The target was an antitoxin Xre/MbcA/ParS-like toxin-binding domain-containing protein from Gammaproteobacteria, or possibly one domain of it: MVRDDARQRLLDAATGYFGSRKMAEEWINSPHMGLEGMTPQEMLNSGPSVEQIMDLVHQLEQGDAP

The starting binder was an antibody Fv with a heavy chain (HC) and a light chain (LC): VH: QVQLQQSGTELVMPGASVKMSCKASGYTFKRSTMHWVKQRPGQGLEWIGSIRASTGTASHNEKFKGKATLTVDESSSTAYMQLSSLTSEDSAVYFCSRTTGFIPGLDYWGQGTSVTVSS VL: DIVLTQSPAILSVSPGERVSFSCRASQNIYIGLHWYQQRTNESPRLIIKYAEVLLSGIPSRFSGSGSGTDFTLSINSVESEDIADYYCQQEARFPLTFGGGTKLELK

The site combined helical residues, including Tyr17, Phe18, Trp27 and Gln59, with a loop spanning Ser30 to Leu35 and a tail bearing Asp64 and Pro66. Numbering is sequential along each chain, and residues without an HC or LC label belong to the target. None of these antibodies was made or assayed; all structures and outcomes were computed.

Round 1 introduced HC F102Y + LC L96A. HC Phe102, in CDR-H3, lay against Trp27, His32, Leu35 and Leu56, while LC Leu96, in CDR-L3, touched Met33. The mutant looked like an improvement in predicted binding and became the template. HC Tyr102 packed less widely but added a backbone hydrogen bond to His32. Met33 still touched LC Ala96, and now also met HC Trp47 and formed a backbone hydrogen bond with LC Glu91. The smaller alanine may have let the methionine settle in, although neither mutation was tried alone.

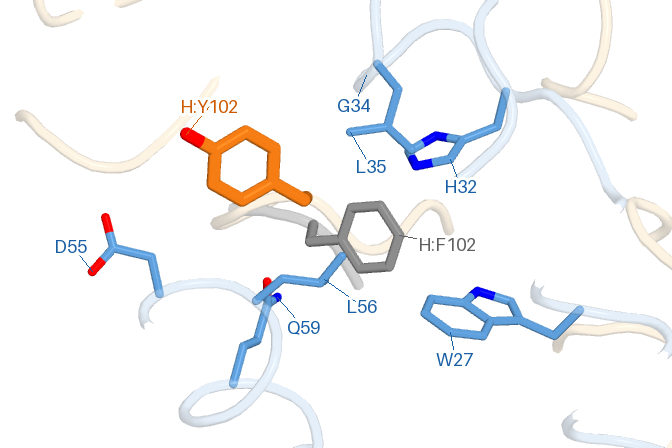
HC F102Y near Trp27, His32 and Leu35, with the old side chain gray, the new one orange and target residues blue. Here and below, any dashes link polar atoms that lie close in one sampled model; a bond that most other predictions lack is treated as absent in the text.

Round 2 tried LC Y50H + LC F94I. LC Tyr50, in CDR-L2, contacted Phe18 and Trp27 and hydrogen-bonded to the latter; LC Phe94 touched Met33. The model indicated impaired binding. LC Ile94 still reached Met33, but LC His50 kept only Phe18, suggesting that its smaller ring covered the aromatic patch too sparsely.

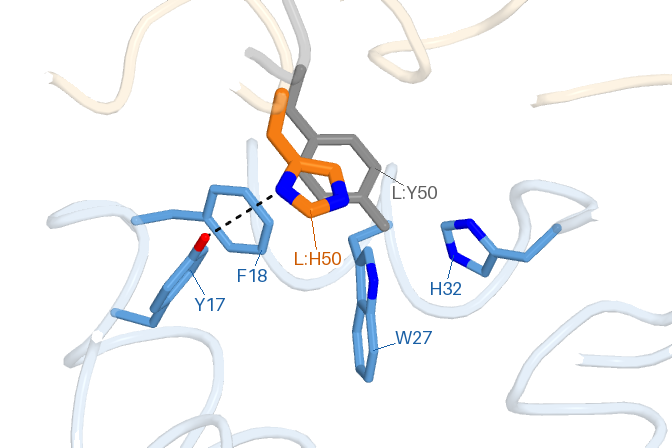
LC Y50H beside Tyr17, Phe18, Trp27 and His32.

Round 3 made LC Y50W + LC P95D, replacing the same tyrosine and a CDR-L3 proline that grazed Met33. Predicted binding suffered. LC Trp50 spread across Tyr17, Phe18, Trp27, His32 and Leu60, but LC Asp95 found no lasting partner, and the backbone bond between LC Glu91 and Met33 disappeared. Removing the proline may have loosened CDR-L3.

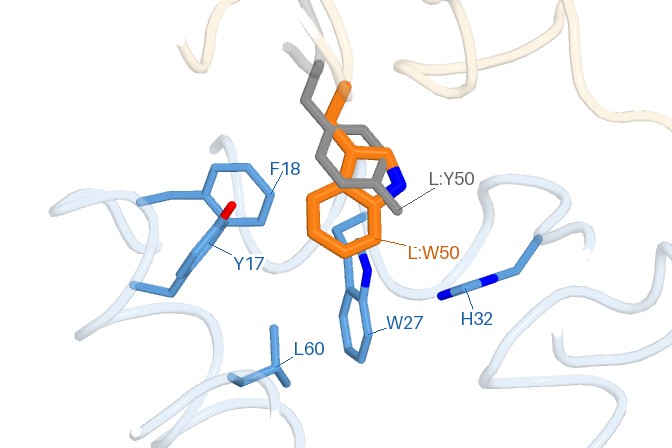
LC Y50W among Tyr17, Phe18, Trp27, His32 and Leu60.

Round 4 combined HC P104V + LC Y30T + LC K49Q + LC R93K. HC Pro104 rested on His32, and LC Tyr30 on Ser30 and Pro31; LC Lys49 only brushed Tyr17 and Asp64, as LC Arg93 did Met33. In the model, this looked like a step backward. LC Thr30 and LC Gln49 hydrogen-bonded to Ser30 and Tyr17, respectively, but packing against the target loop thinned and LC Tyr50 lost its bond to Trp27. The new polar contacts apparently did not repay those losses.

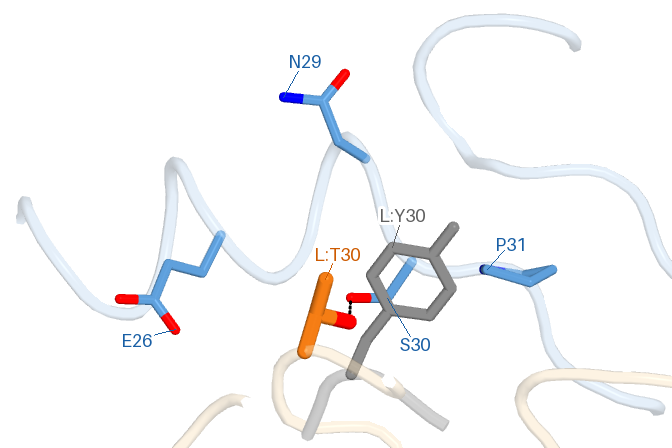
LC Y30T near Glu26, Asn29, Ser30 and Pro31.

Round 5 tried HC P104S + LC E91S + LC A92V + LC A96F. The original residues all faced the stretch from Pro31 to Met33, with LC Glu91 supplying the backbone bond. The calculation returned weaker binding. LC Val92 gained Pro31 and LC Phe96 touched Met33, but the backbone bond and the HC Trp47 contact were lost. The phenylalanine may have crowded the methionine.

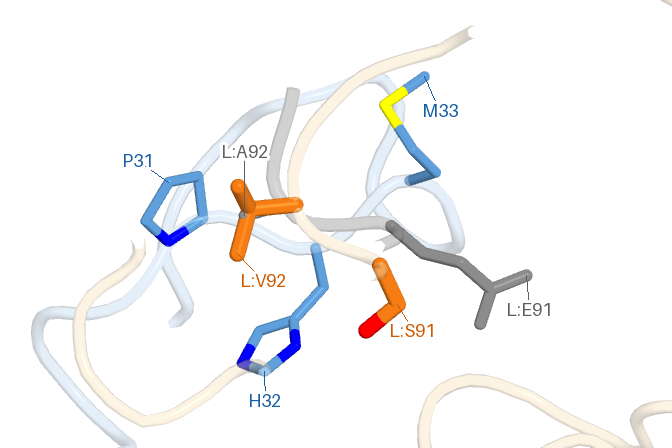
LC A92V + LC E91S beside Pro31, His32 and Met33.

Round 6 made HC R52P + HC T100F. HC Arg52, in CDR-H2, hydrogen-bonded to the Gly34 backbone and formed a salt bridge with Glu36; the HC Thr100 backbone bonded to Gln59. Predicted binding was essentially unaffected, and the template stayed. HC Pro52 lost both interactions, while HC Phe100 kept its bond and reached Pro66. Either the arginine contributed little or the new packing offset its loss.

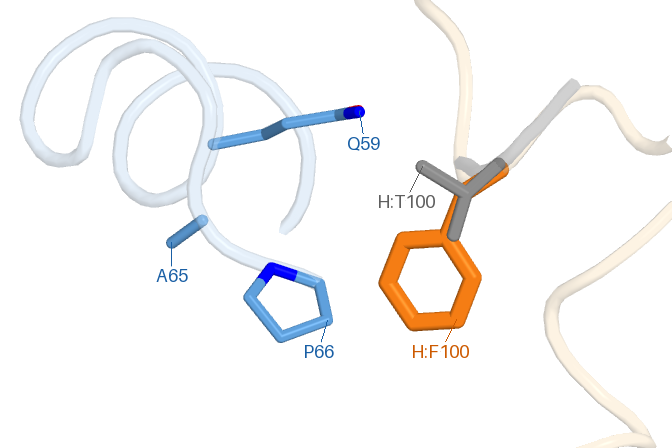
HC T100F near Gln59, Ala65 and Pro66.

Round 7 introduced HC R52K + LC A92D, changing that arginine and an alanine that skimmed Pro31, His32 and Met33. The mutant looked like a setback in predicted binding. HC Lys52 kept the salt bridge but not the Gly34 bond, and LC Asp92 lay against Pro31. Since losing the arginine had been tolerated in round 6, a carboxylate against nonpolar proline seemed the likelier cost.

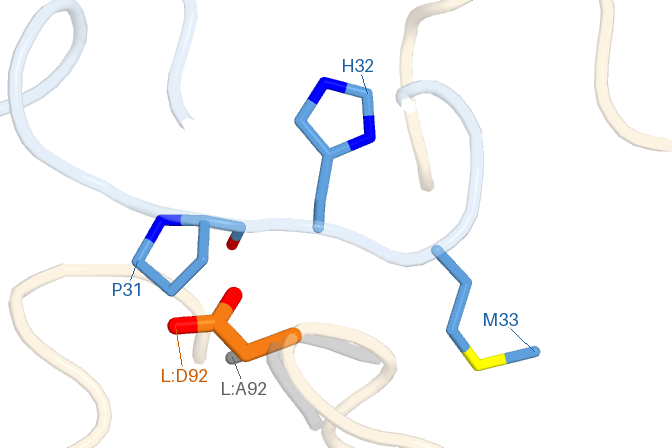
LC A92D beside Pro31, His32 and Met33.

Round 8 combined HC Y108L + LC Y30P + LC A92S + LC F94Q. HC Tyr108 grazed Pro66 and LC Ala92 the target loop, while LC Tyr30 covered Ser30 and Pro31 and LC Phe94 met Met33. Computed binding was about the same, so the template was kept. The antibody shifted: LC Pro30 lost contact, LC Gln94 hydrogen-bonded to the Gly37 backbone, and HC Thr33 and HC His35 engaged Gly34 and Met33, respectively. Gains and losses seemingly balanced.

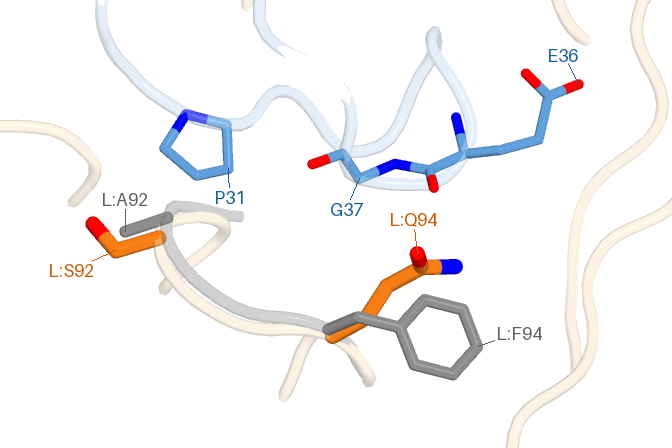
LC F94Q + LC A92S near Pro31, Glu36 and Gly37, with the old binder laid onto the new pose.

Round 9 tried HC Y102N + HC I103P. HC Tyr102 touched Leu35 and made backbone bonds to His32 and Gln59; HC Ile103 lay against Gln59 and Leu60. Binding was predicted to suffer. HC Asn102 engaged His32 and Leu56, and HC Pro103 met Tyr17, but neither held Gln59. CDR-H3 probably needed larger hydrophobic side chains here, or a backbone unconstrained by the added proline.

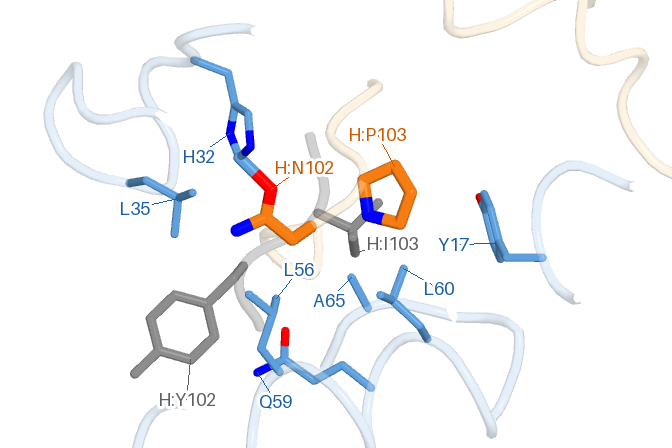
HC Y102N + HC I103P among Tyr17, His32, Leu56, Gln59 and Leu60.

Round 10 made HC T100L + LC Y30G, replacing the threonine bonded to Gln59 and the tyrosine over Ser30 and Pro31. The prediction looked like a wash, and the template stood. HC Leu100 leaned on Gln59, LC Gly30 lost contact, and the antibody shifted much as in round 8. LC Tyr30 thus appeared to influence orientation more than predicted affinity.

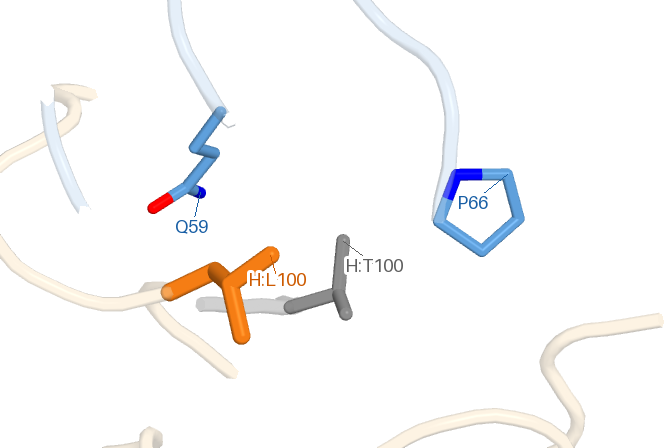
HC T100L near Gln59 and Pro66.

Round 11 introduced LC E91Y + LC R93S. The glutamate made the backbone bond to Met33, which the arginine only brushed. The model reported impaired binding. LC Tyr91 kept the bond and added packing against Met33, while LC Ser93 remained peripheral, so the contacts did not explain the decline.

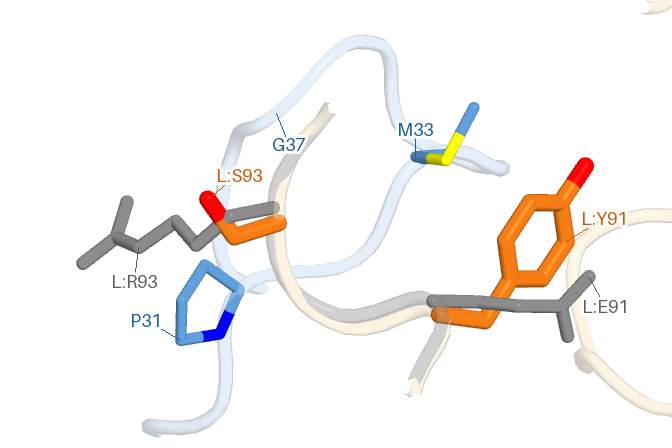
LC E91Y + LC R93S near Pro31, Met33 and Gly37.

Round 12 tried LC E52Y + LC A96Q, at positions touching Met23 and Met33, respectively. Predicted binding fell. Both new residues kept those partners, but LC Ile31 lost Met23 and HC Trp47 lost Met33. Like leucine and phenylalanine, glutamine at LC 96 may have kept Met33 from reaching that tryptophan.

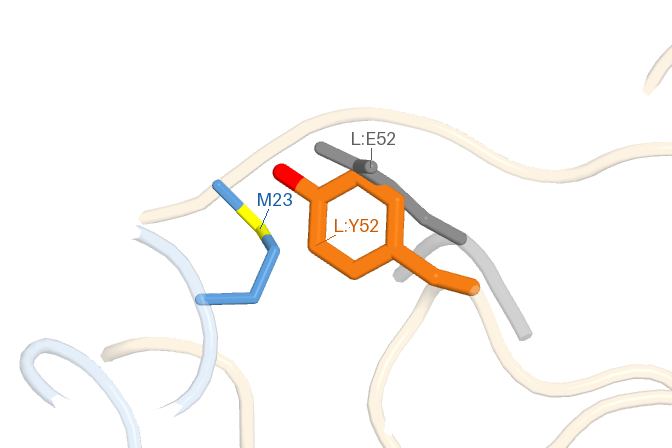
LC E52Y beside Met23.

Round 13 combined HC P104S + LC G32P + LC Y50W + LC R93T. HC Pro104 touched His32, LC Gly32 in CDR-L1 had no stable partner, LC Tyr50 met Phe18 and Trp27, and LC Arg93 grazed Met33. The mutant looked like an advance in predicted binding and became the template. HC Ser104 released His32, which now lay against LC Pro32, LC Trp50 and HC Tyr102; that tyrosine also hydrogen-bonded to Trp27. Because HC P104S and LC Y50W had each appeared in a rejected combination, the gain plausibly came from joint repacking around His32.

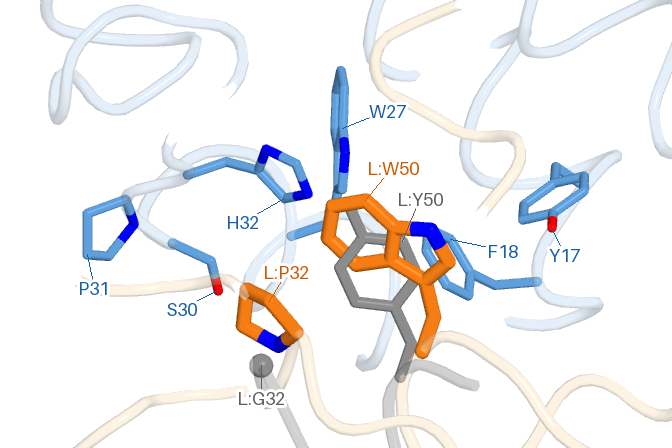
LC Y50W + LC G32P among Phe18, Trp27, Ser30 and His32.

Round 14 made HC Y102V + LC K49I. HC Tyr102 now engaged Trp27, His32, Leu35, Leu56 and Gln59, and the framework residue LC Lys49 formed a salt bridge with Asp64. The model indicated severely impaired binding. It could not place the antibody reliably, so no new contacts could be read. Losing the central ring, the salt bridge or both was the probable cause.

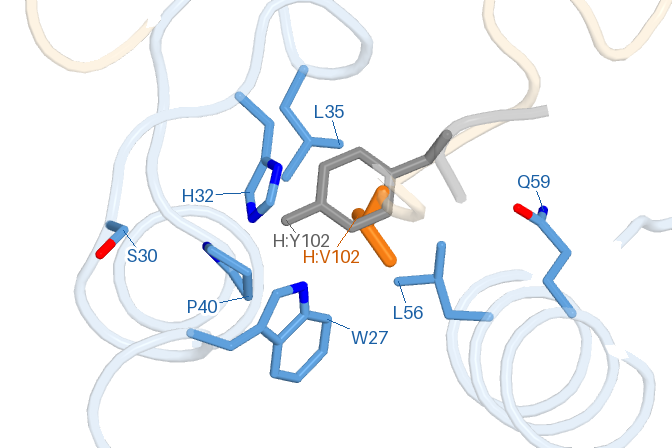
HC Y102V with Trp27, His32, Leu35, Leu56 and Gln59.

Round 15 tried HC D107N + LC E91S. HC Asp107 had no persistent target contact, while LC Glu91 touched and hydrogen-bonded to His32 and made the backbone bond to Met33. Predicted binding improved, and the mutant became the template. LC Ser91 preserved those interactions, HC Asn107 stayed out of contact, and HC Tyr102 added Gly34. Contacts explained little, though removing two negative charges may have eased association with an acidic target.

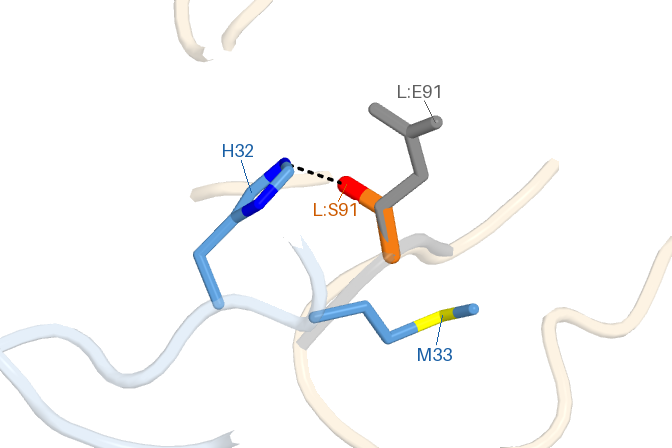
LC E91S beside His32 and Met33.

This design was the best overall, with far better predicted binding than the start. It carried HC F102Y + P104S + D107N and LC G32P + Y50W + E91S + R93T + L96A: VH: QVQLQQSGTELVMPGASVKMSCKASGYTFKRSTMHWVKQRPGQGLEWIGSIRASTGTASHNEKFKGKATLTVDESSSTAYMQLSSLTSEDSAVYFCSRTTGYISGLNYWGQGTSVTVSS VL: DIVLTQSPAILSVSPGERVSFSCRASQNIYIPLHWYQQRTNESPRLIIKWAEVLLSGIPSRFSGSGSGTDFTLSINSVESEDIADYYCQQSATFPATFGGGTKLELK

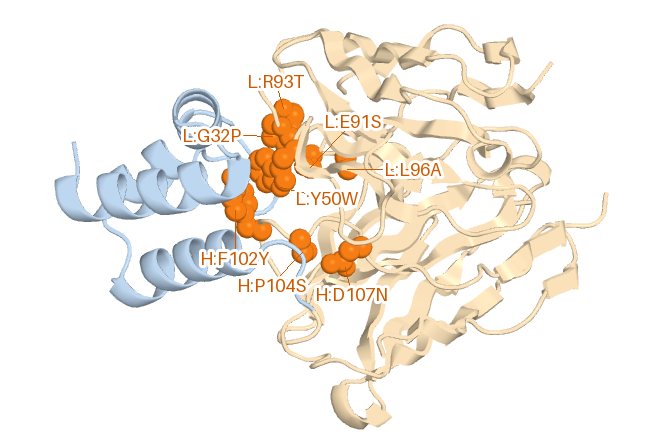
The final complex, with the target pale blue, the binder pale orange and side chains that differ from the start as orange spheres.

Although no mutation was tried alone, the predictions favored an aromatic core: HC Tyr102 among Trp27, His32 and Leu35, and LC Trp50 over Tyr17, Phe18 and Trp27, accompanied by LC Pro32 and HC Ser104. Hydrophobic HC Ile103 and LC Ile31 covered the helices, and a positive LC Lys49 paired with Asp64. Met33 was best accommodated by a small residue at LC 96, access to HC Trp47 and a backbone bond from LC 91, where serine sufficed. HC 100 and LC 30 were more forgiving. The predictions disfavored combinations that removed the ring at HC 102, shrank it at LC 50, enlarged LC Ala96, or put aspartate at LC 92 or LC 95.